# Fitting an antibody to a DUF2188 domain

A lone tryptophan sits on one of the strands of our target, a DUF2188 domain-containing protein from Alphaproteobacteria. Around it lies a mix of hydrophobic side chains and charged loops.

Here is the target: MASKGQHVIPSGGKWIVRRAGSLRASNTCNTYAEALSKATTIARNQGSGIFVHGKDGRIVRHIPVSKGGSKSK

And here is our starting antibody Fv: VH: EVQLQESGPSLVKPSQTLSLTCSVTGVSITSRAWNWIRKFPGNKFEYMGYINQIGFTYYNPSLKSRISFTRDTSKNQFYLKLNSVTTEDTATYYCAIVSEGIWGAGTTVTVSS VL: DVVMTQSPVSLPVSLGDQASISCRSSQSLLDETGFYYLHWFLQKPGQSPKLLIYKTSNRASGVPDRFSGSGSGTDFTFKISRVEAEDLGVYFCFQTSHRPLTFGGGTKLEIK

This is the structural model for those sequences.
Amino acid sequence: MASKGQHVIPSGGKWIVRRAGSLRASNTCNTYAEALSKATTIARNQGSGIFVHGKDGRIVRHIPVSKGGSKSK
Amino acid sequence: EVQLQESGPSLVKPSQTLSLTCSVTGVSITSRAWNWIRKFPGNKFEYMGYINQIGFTYYNPSLKSRISFTRDTSKNQFYLKLNSVTTEDTATYYCAIVSEGIWGAGTTVTVSS
Amino acid sequence: DVVMTQSPVSLPVSLGDQASISCRSSQSLLDETGFYYLHWFLQKPGQSPKLLIYKTSNRASGVPDRFSGSGSGTDFTFKISRVEAEDLGVYFCFQTSHRPLTFGGGTKLEIK
């Protein structure tokens, strides 16, 4: 079962952000920090979490995100 | 206790497709990232790729046109197919959870006419 | 691909000796999350690889404290403070900081 939310995935020396269940990347980013920032924006708008994939495929981080988000980050 | 066991043919002819199975006990196939790694003669390991908890796959670019991974959650197994094999694909093939240091025992495949 | 160069290829020892193995990478193993993902494992003939050290210096569960790892950047070292007979086999470093994951060529620890 795919985890719901936004997925931050290493791909070809870059990072992609993809919605759970989508075959298409929503964004392609040059850095992890950029990908995480974009995933956070999308996840806040949807009230969903973020799943970060490691280079060996393991989910290494799960970040819950509240809709309408705090500015404390 | 998590255990992994590779199975498949020990001999494959050149140009055929190599198909291997990794059988998993102790955890669900959907709870981990599953890696394929092979060891050539001479202690040379090559990472082949993974299929993870959500079915996302990564293939080593050196193999990407020839390799595919699938899984069957009802059998708790995941699979490797390697097309168009040559003698250079002769190796011991391992399935593994790399992040936990858990490897199968390995299965040796010889590609020979 | 990141090239992992391991030395020596063969390391003859007497029981009780210290053993030291070097692993060098062709580029820094510091990844985007701030860690060096350089690991060490042992493989004995006919056995599965056994993880010993992960993330440079952390011992895997059940690994005796005579095993240690250190290093940063591109240069990493694995040590056994006092070699025991059960330690004989081939030691490998491997990195998970960059895809594809890559492995050293191995160091055979053997009795001289």

Every structure and change in binding that follows is computed, with nothing measured at the bench. HC and LC mark the heavy and light chains, each numbered sequentially. Each candidate is compared with the template, our best design so far.

## HC isoleucine 54 to leucine, serine 99 to tyrosine; LC aspartate 31 to tyrosine, histidine 98 to glutamate

These substitutions span four CDR loops. The starting antibody has no reliable placement on the target, so we have no old contacts to consult.

What happens to predicted binding is that it stays about put. The placement remains uncertain, and we keep the original template.

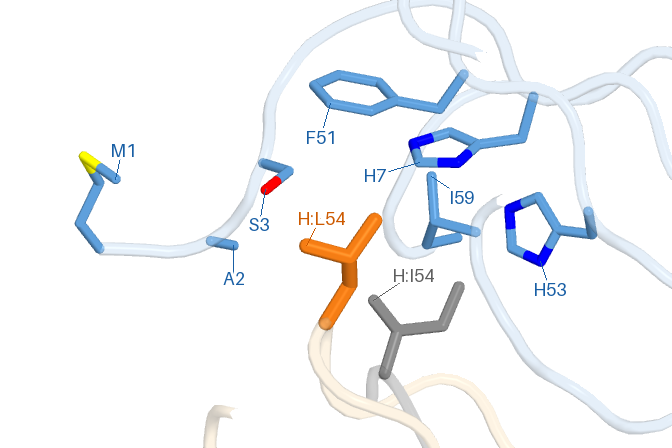
HC isoleucine 54 to leucine near target His7 and Ile59, with the old side chain gray, the new one orange and the target blue. Each close-up shows one of several predicted models, with close polar atoms joined by dashes; the discussion ignores those that don't recur across predictions.

## HC glutamine 53 to glutamate; LC arginine 99 to glutamate

These positions, in CDR-H2 and CDR-L3, likewise have no known partners.

The variant's predicted affinity rises sharply, and it becomes the template. HC Glu53 rests against target Ile59, while LC Glu99 meets target Ser11 and Lys55 and hydrogen-bonds to the Gly12 backbone. Added negative charge plausibly suits this basic target, though we cannot divide the credit.

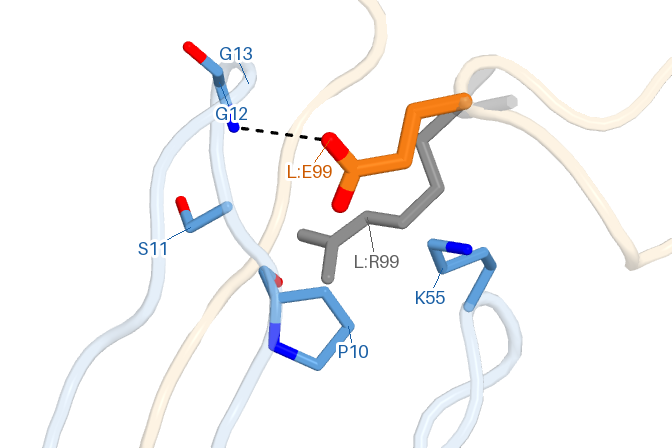
LC arginine 99 to glutamate, beside target Ser11, Gly12 and Lys55.

## LC glutamate 32 to tryptophan

In CDR-L1, Glu32 lies against target Trp15 and Tyr32 and forms a salt bridge with target Lys55.

Modelled binding after this substitution: reduced. The indole keeps both aromatic neighbours and reaches target Val52 and Val60, but the salt bridge goes, as do contacts from LC Thr33 and Glu99. Extra hydrophobic surface apparently cannot repay those losses.

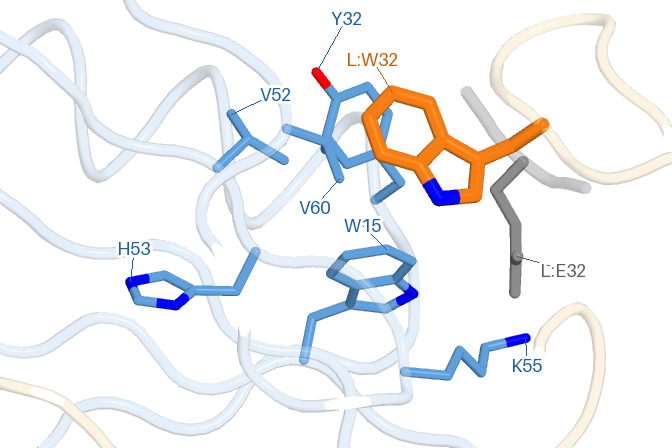
LC glutamate 32 to tryptophan, among target Trp15, Tyr32, Val52, Lys55 and Val60.

## LC aspartate 31 to glycine, serine 97 to alanine

Asp31 in CDR-L1 grazes target Lys55, and Ser97 in CDR-L3 hydrogen-bonds to that lysine through its backbone.

Predicted binding falls steeply, with no dependable pose left. Glycine may loosen the loop, or the serine hydroxyl may support the local structure; this pair cannot tell us which.

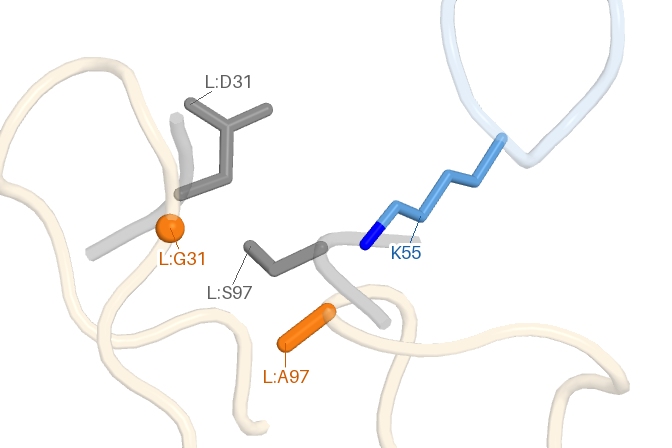
LC serine 97 to alanine and aspartate 31 to glycine, with target Lys55.

## HC phenylalanine 56 to glutamine

This CDR-H2 ring lies across target Ile9, Ser11 and Ile16.

The candidate's computed affinity drops a long way. Glutamine keeps target Ile9 and hydrogen-bonds to Arg18, but the antibody shifts and LC Glu99 leaves target Ser11. The two isoleucines probably prefer a nonpolar ring to an amide.

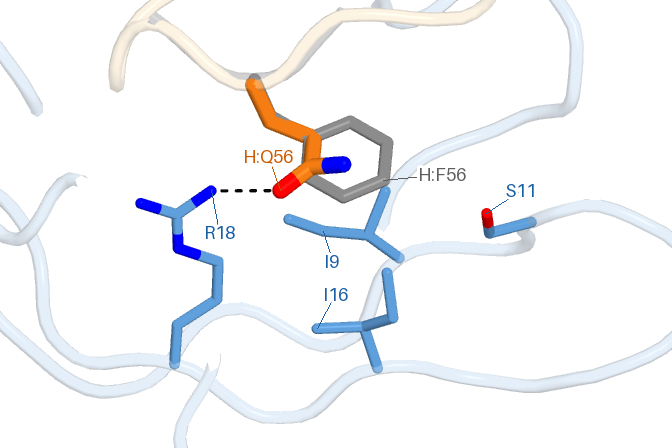
HC phenylalanine 56 to glutamine, facing target Ile9, Ser11, Ile16 and Arg18.

## LC glutamate 32 to leucine, serine 97 to aspartate

Both old residues engage target Lys55, and Glu32 also touches target Trp15 and Tyr32.

Binding, as modelled: greatly reduced. Leucine retains only Trp15, while aspartate takes over the salt bridge and adds a backbone hydrogen bond with target Gly12. The pose moves, and CDR-H2 trades packing for hydrogen bonds. Relocating the charge seems not to preserve the fit, though either substitution could be responsible.

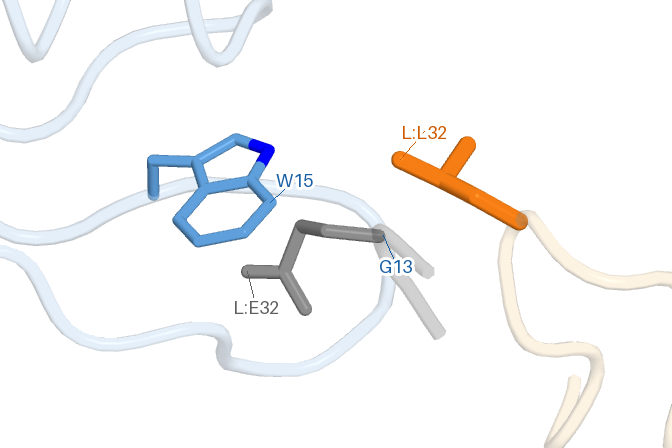
LC glutamate 32 to leucine near target Gly13 and Trp15, with the old binder overlaid on the new pose.

## HC asparagine 52 to histidine, glutamate 53 to leucine, phenylalanine 56 to tyrosine; LC tyrosine 37 to isoleucine

Asn52 brushes target Ile9, His53 and Gly57; Glu53 meets Ile59; Phe56 covers the isoleucine patch. In CDR-L1, Tyr37 just reaches target Val60.

Here predicted binding goes far down, and the placement becomes unreliable. Remodelling CDR-H2 so heavily may spoil its shape, but no single culprit emerges.

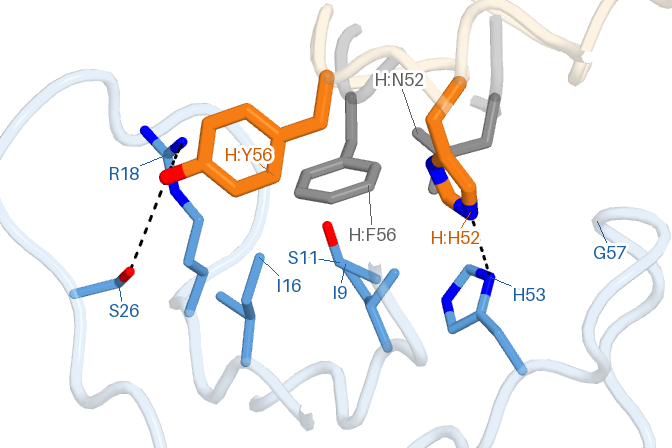
HC phenylalanine 56 to tyrosine and asparagine 52 to histidine, near target Ile9, Ile16, His53 and Gly57.

## HC asparagine 52 to tyrosine, phenylalanine 56 to tryptophan

Both of these CDR-H2 residues border target Ile9, asparagine only lightly.

Expected affinity decreases sharply, and no settled pose emerges. Two larger side chains may be more than this space accommodates.

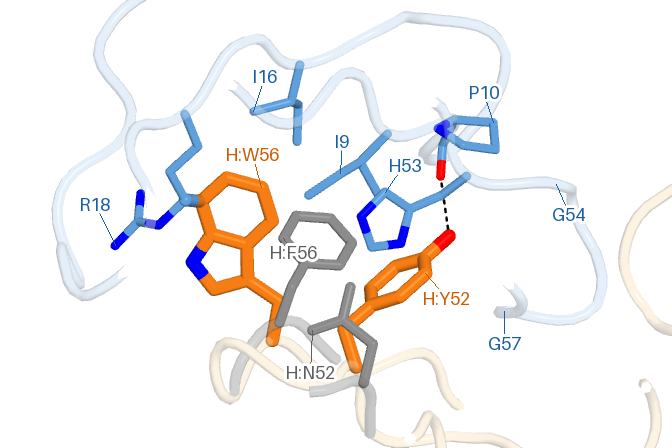
HC phenylalanine 56 to tryptophan and asparagine 52 to tyrosine, near target Ile9, Ile16, Arg18 and His53.

## LC threonine 33 to tyrosine

This small CDR-L1 residue touches only target Tyr32.

Predicted binding with tyrosine: improved, giving us a new template. The ring contacts target Trp15, Tyr32, Val52, His53 and Val60, with a hydrogen bond to the His53 backbone. Tryptophan at LC 32 reached much the same patch; tyrosine here probably does better because Glu32 stays available for its salt bridge.

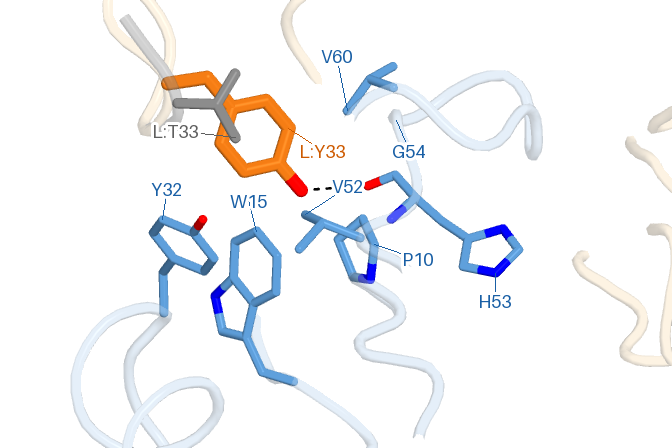
LC threonine 33 to tyrosine, among target Trp15, Tyr32, Val52, His53 and Val60.

## HC phenylalanine 56 to arginine

We return to the ring over target Ile9, Ser11 and Ile16.

What computed binding does is plunge, leaving no trustworthy pose. Arginine would bring a positive charge onto hydrophobic ground beside target Arg18, a likely mismatch on both counts.

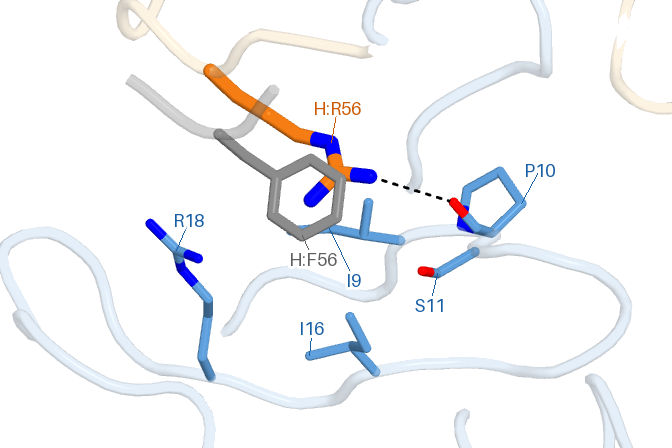
HC phenylalanine 56 to arginine, beside target Ile9, Ile16 and Arg18.

## HC serine 31 to arginine, threonine 57 to valine; LC tyrosine 37 to glutamate, threonine 56 to valine

Of these four, only LC Tyr37 has a steady contact, a faint one with target Val60.

The variant's predicted affinity increases, and all four substitutions enter the template. LC Glu37 forms a salt bridge with target Arg58, although LC Lys55 now sits near that like charge. HC Arg31 skims target Met1, HC Glu53 gains a hydrogen bond to target Ser3, and neither valine makes lasting contact. The salt bridge is a plausible cause, but is never tested alone.

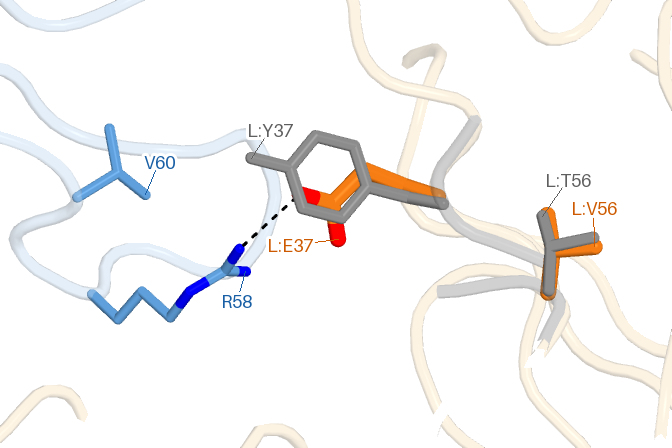
LC tyrosine 37 to glutamate and threonine 56 to valine, with target Arg58 and Val60.

## HC serine 99 to glycine; LC tyrosine 33 to arginine, serine 97 to alanine, leucine 101 to phenylalanine

HC Ser99, in CDR-H3, leans on target Arg58. LC Tyr33 fills the Trp15 patch, while Ser97 and Leu101 in CDR-L3 meet target Lys55, the leucine also touching Asp56.

Modelled binding afterwards: much weaker, with no firm placement. Losing the tyrosine ring could explain it, but so could disturbing CDR-L3.

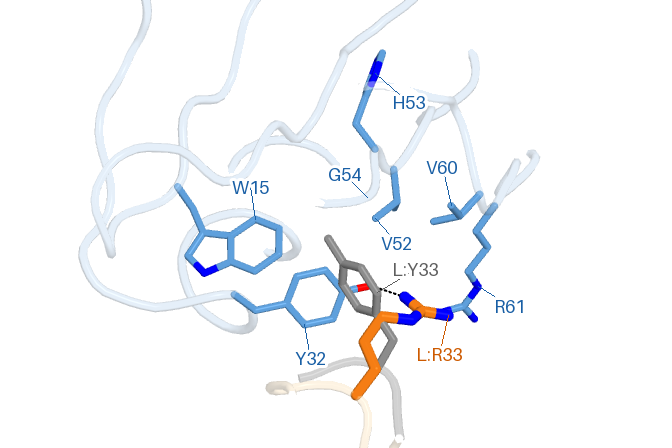
LC tyrosine 33 to arginine, near target Trp15, Tyr32, Val52 and Val60.

## HC arginine 31 to isoleucine, glutamate 53 to histidine

Arg31, in CDR-H1, hardly reaches target Met1. Glu53 hydrogen-bonds to both side chain and backbone of target Ser3 and rests on Ile59.

Predicted binding drops steeply, and the pose is no longer secure. The glutamate had more contacts to lose, making its replacement the likelier cause.

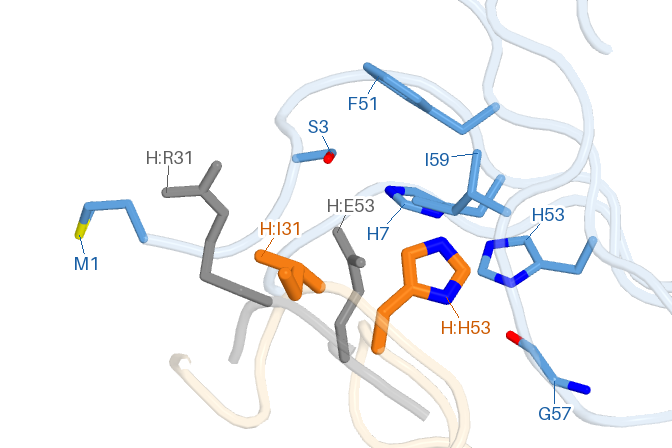
HC glutamate 53 to histidine and arginine 31 to isoleucine, overlaid on the template's pose near target Met1, Ser3 and Ile59.

## HC arginine 31 to tyrosine, tyrosine 50 to phenylalanine

Arg31 again offers its light touch on target Met1, while Tyr50 in CDR-H2 lies against target Asp56 and Gly57.

The candidate's computed affinity decreases. Phenylalanine keeps both contacts and the new tyrosine meets target Ala2, but HC Glu53 loses a hydrogen bond to Ser3. That indirect loss may be the cost.

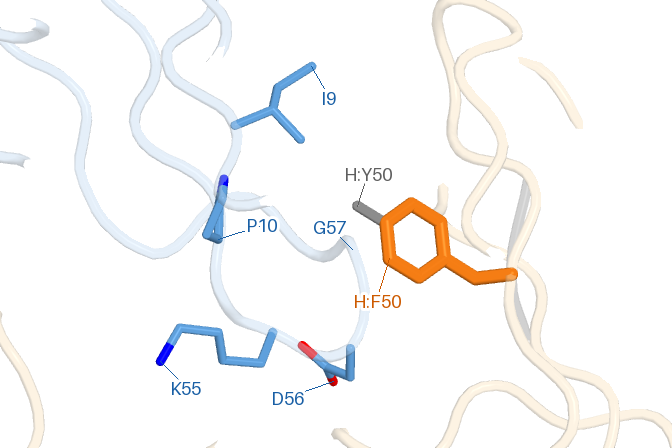
HC tyrosine 50 to phenylalanine, beside target Asp56 and Gly57.

## LC serine 97 to asparagine

This time we change the serine alone, its backbone bonded to target Lys55.

Predicted binding with asparagine: sharply reduced. The bond survives, yet HC Phe56 loses target Ser11 and Arg18, and HC Val98 loses target Asp56. Local contacts do not explain this; perhaps serine's size and hydroxyl together help seat both chains.

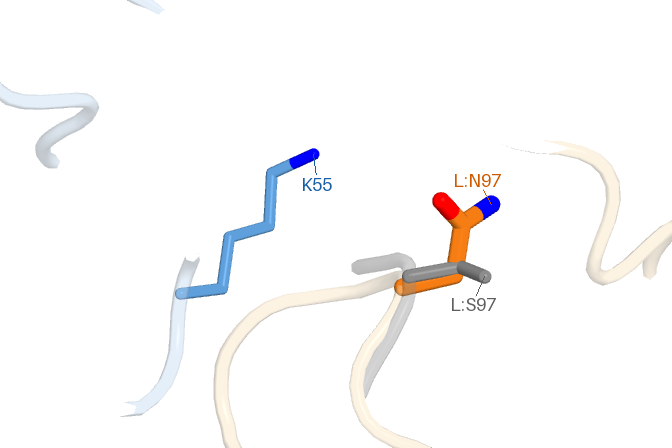
LC serine 97 to asparagine, with target Lys55.

## What this target asks of a binder

Our best design is the template that acquired LC Glu37. It also carries HC Arg31, Glu53 and Val57 and LC Tyr33, Val56 and Glu99, and its predicted binding far exceeds the start's, with a confidently modelled interface.

Here is its sequence: VH: EVQLQESGPSLVKPSQTLSLTCSVTGVSITRRAWNWIRKFPGNKFEYMGYINEIGFVYYNPSLKSRISFTRDTSKNQFYLKLNSVTTEDTATYYCAIVSEGIWGAGTTVTVSS VL: DVVMTQSPVSLPVSLGDQASISCRSSQSLLDEYGFYELHWFLQKPGQSPKLLIYKVSNRASGVPDRFSGSGSGTDFTFKISRVEAEDLGVYFCFQTSHEPLTFGGGTKLEIK

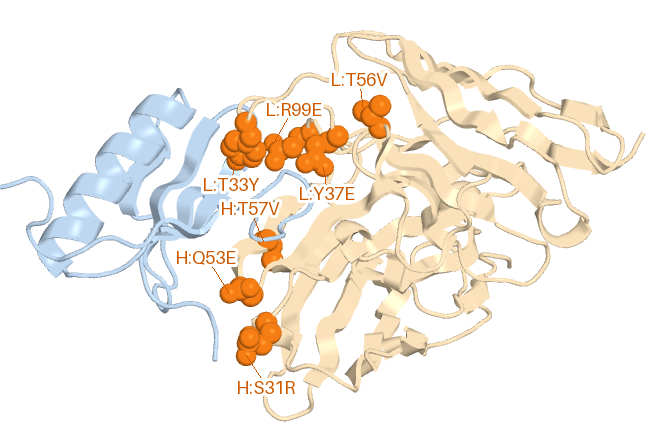
The final complex, with the target pale blue, the binder pale orange and side chains that differ from the start as orange spheres.

The predictions favor two aromatic anchors: HC Phe56 on target Ile9 and Ile16, and LC Tyr33 in the patch around target Trp15. They also favor glutamates, at LC 32 and 99 around target Lys55, at LC 37 opposite target Arg58, and at HC 53 beside target Ser3, though only LC 32 is tested alone.

They argue against polar or charged replacements for HC Phe56, trading the LC Glu32 salt bridge for bulk, and, less certainly, crowding CDR-H2. And they favor leaving LC Ser97 in place, since every candidate that changes it is predicted to bind far more weakly.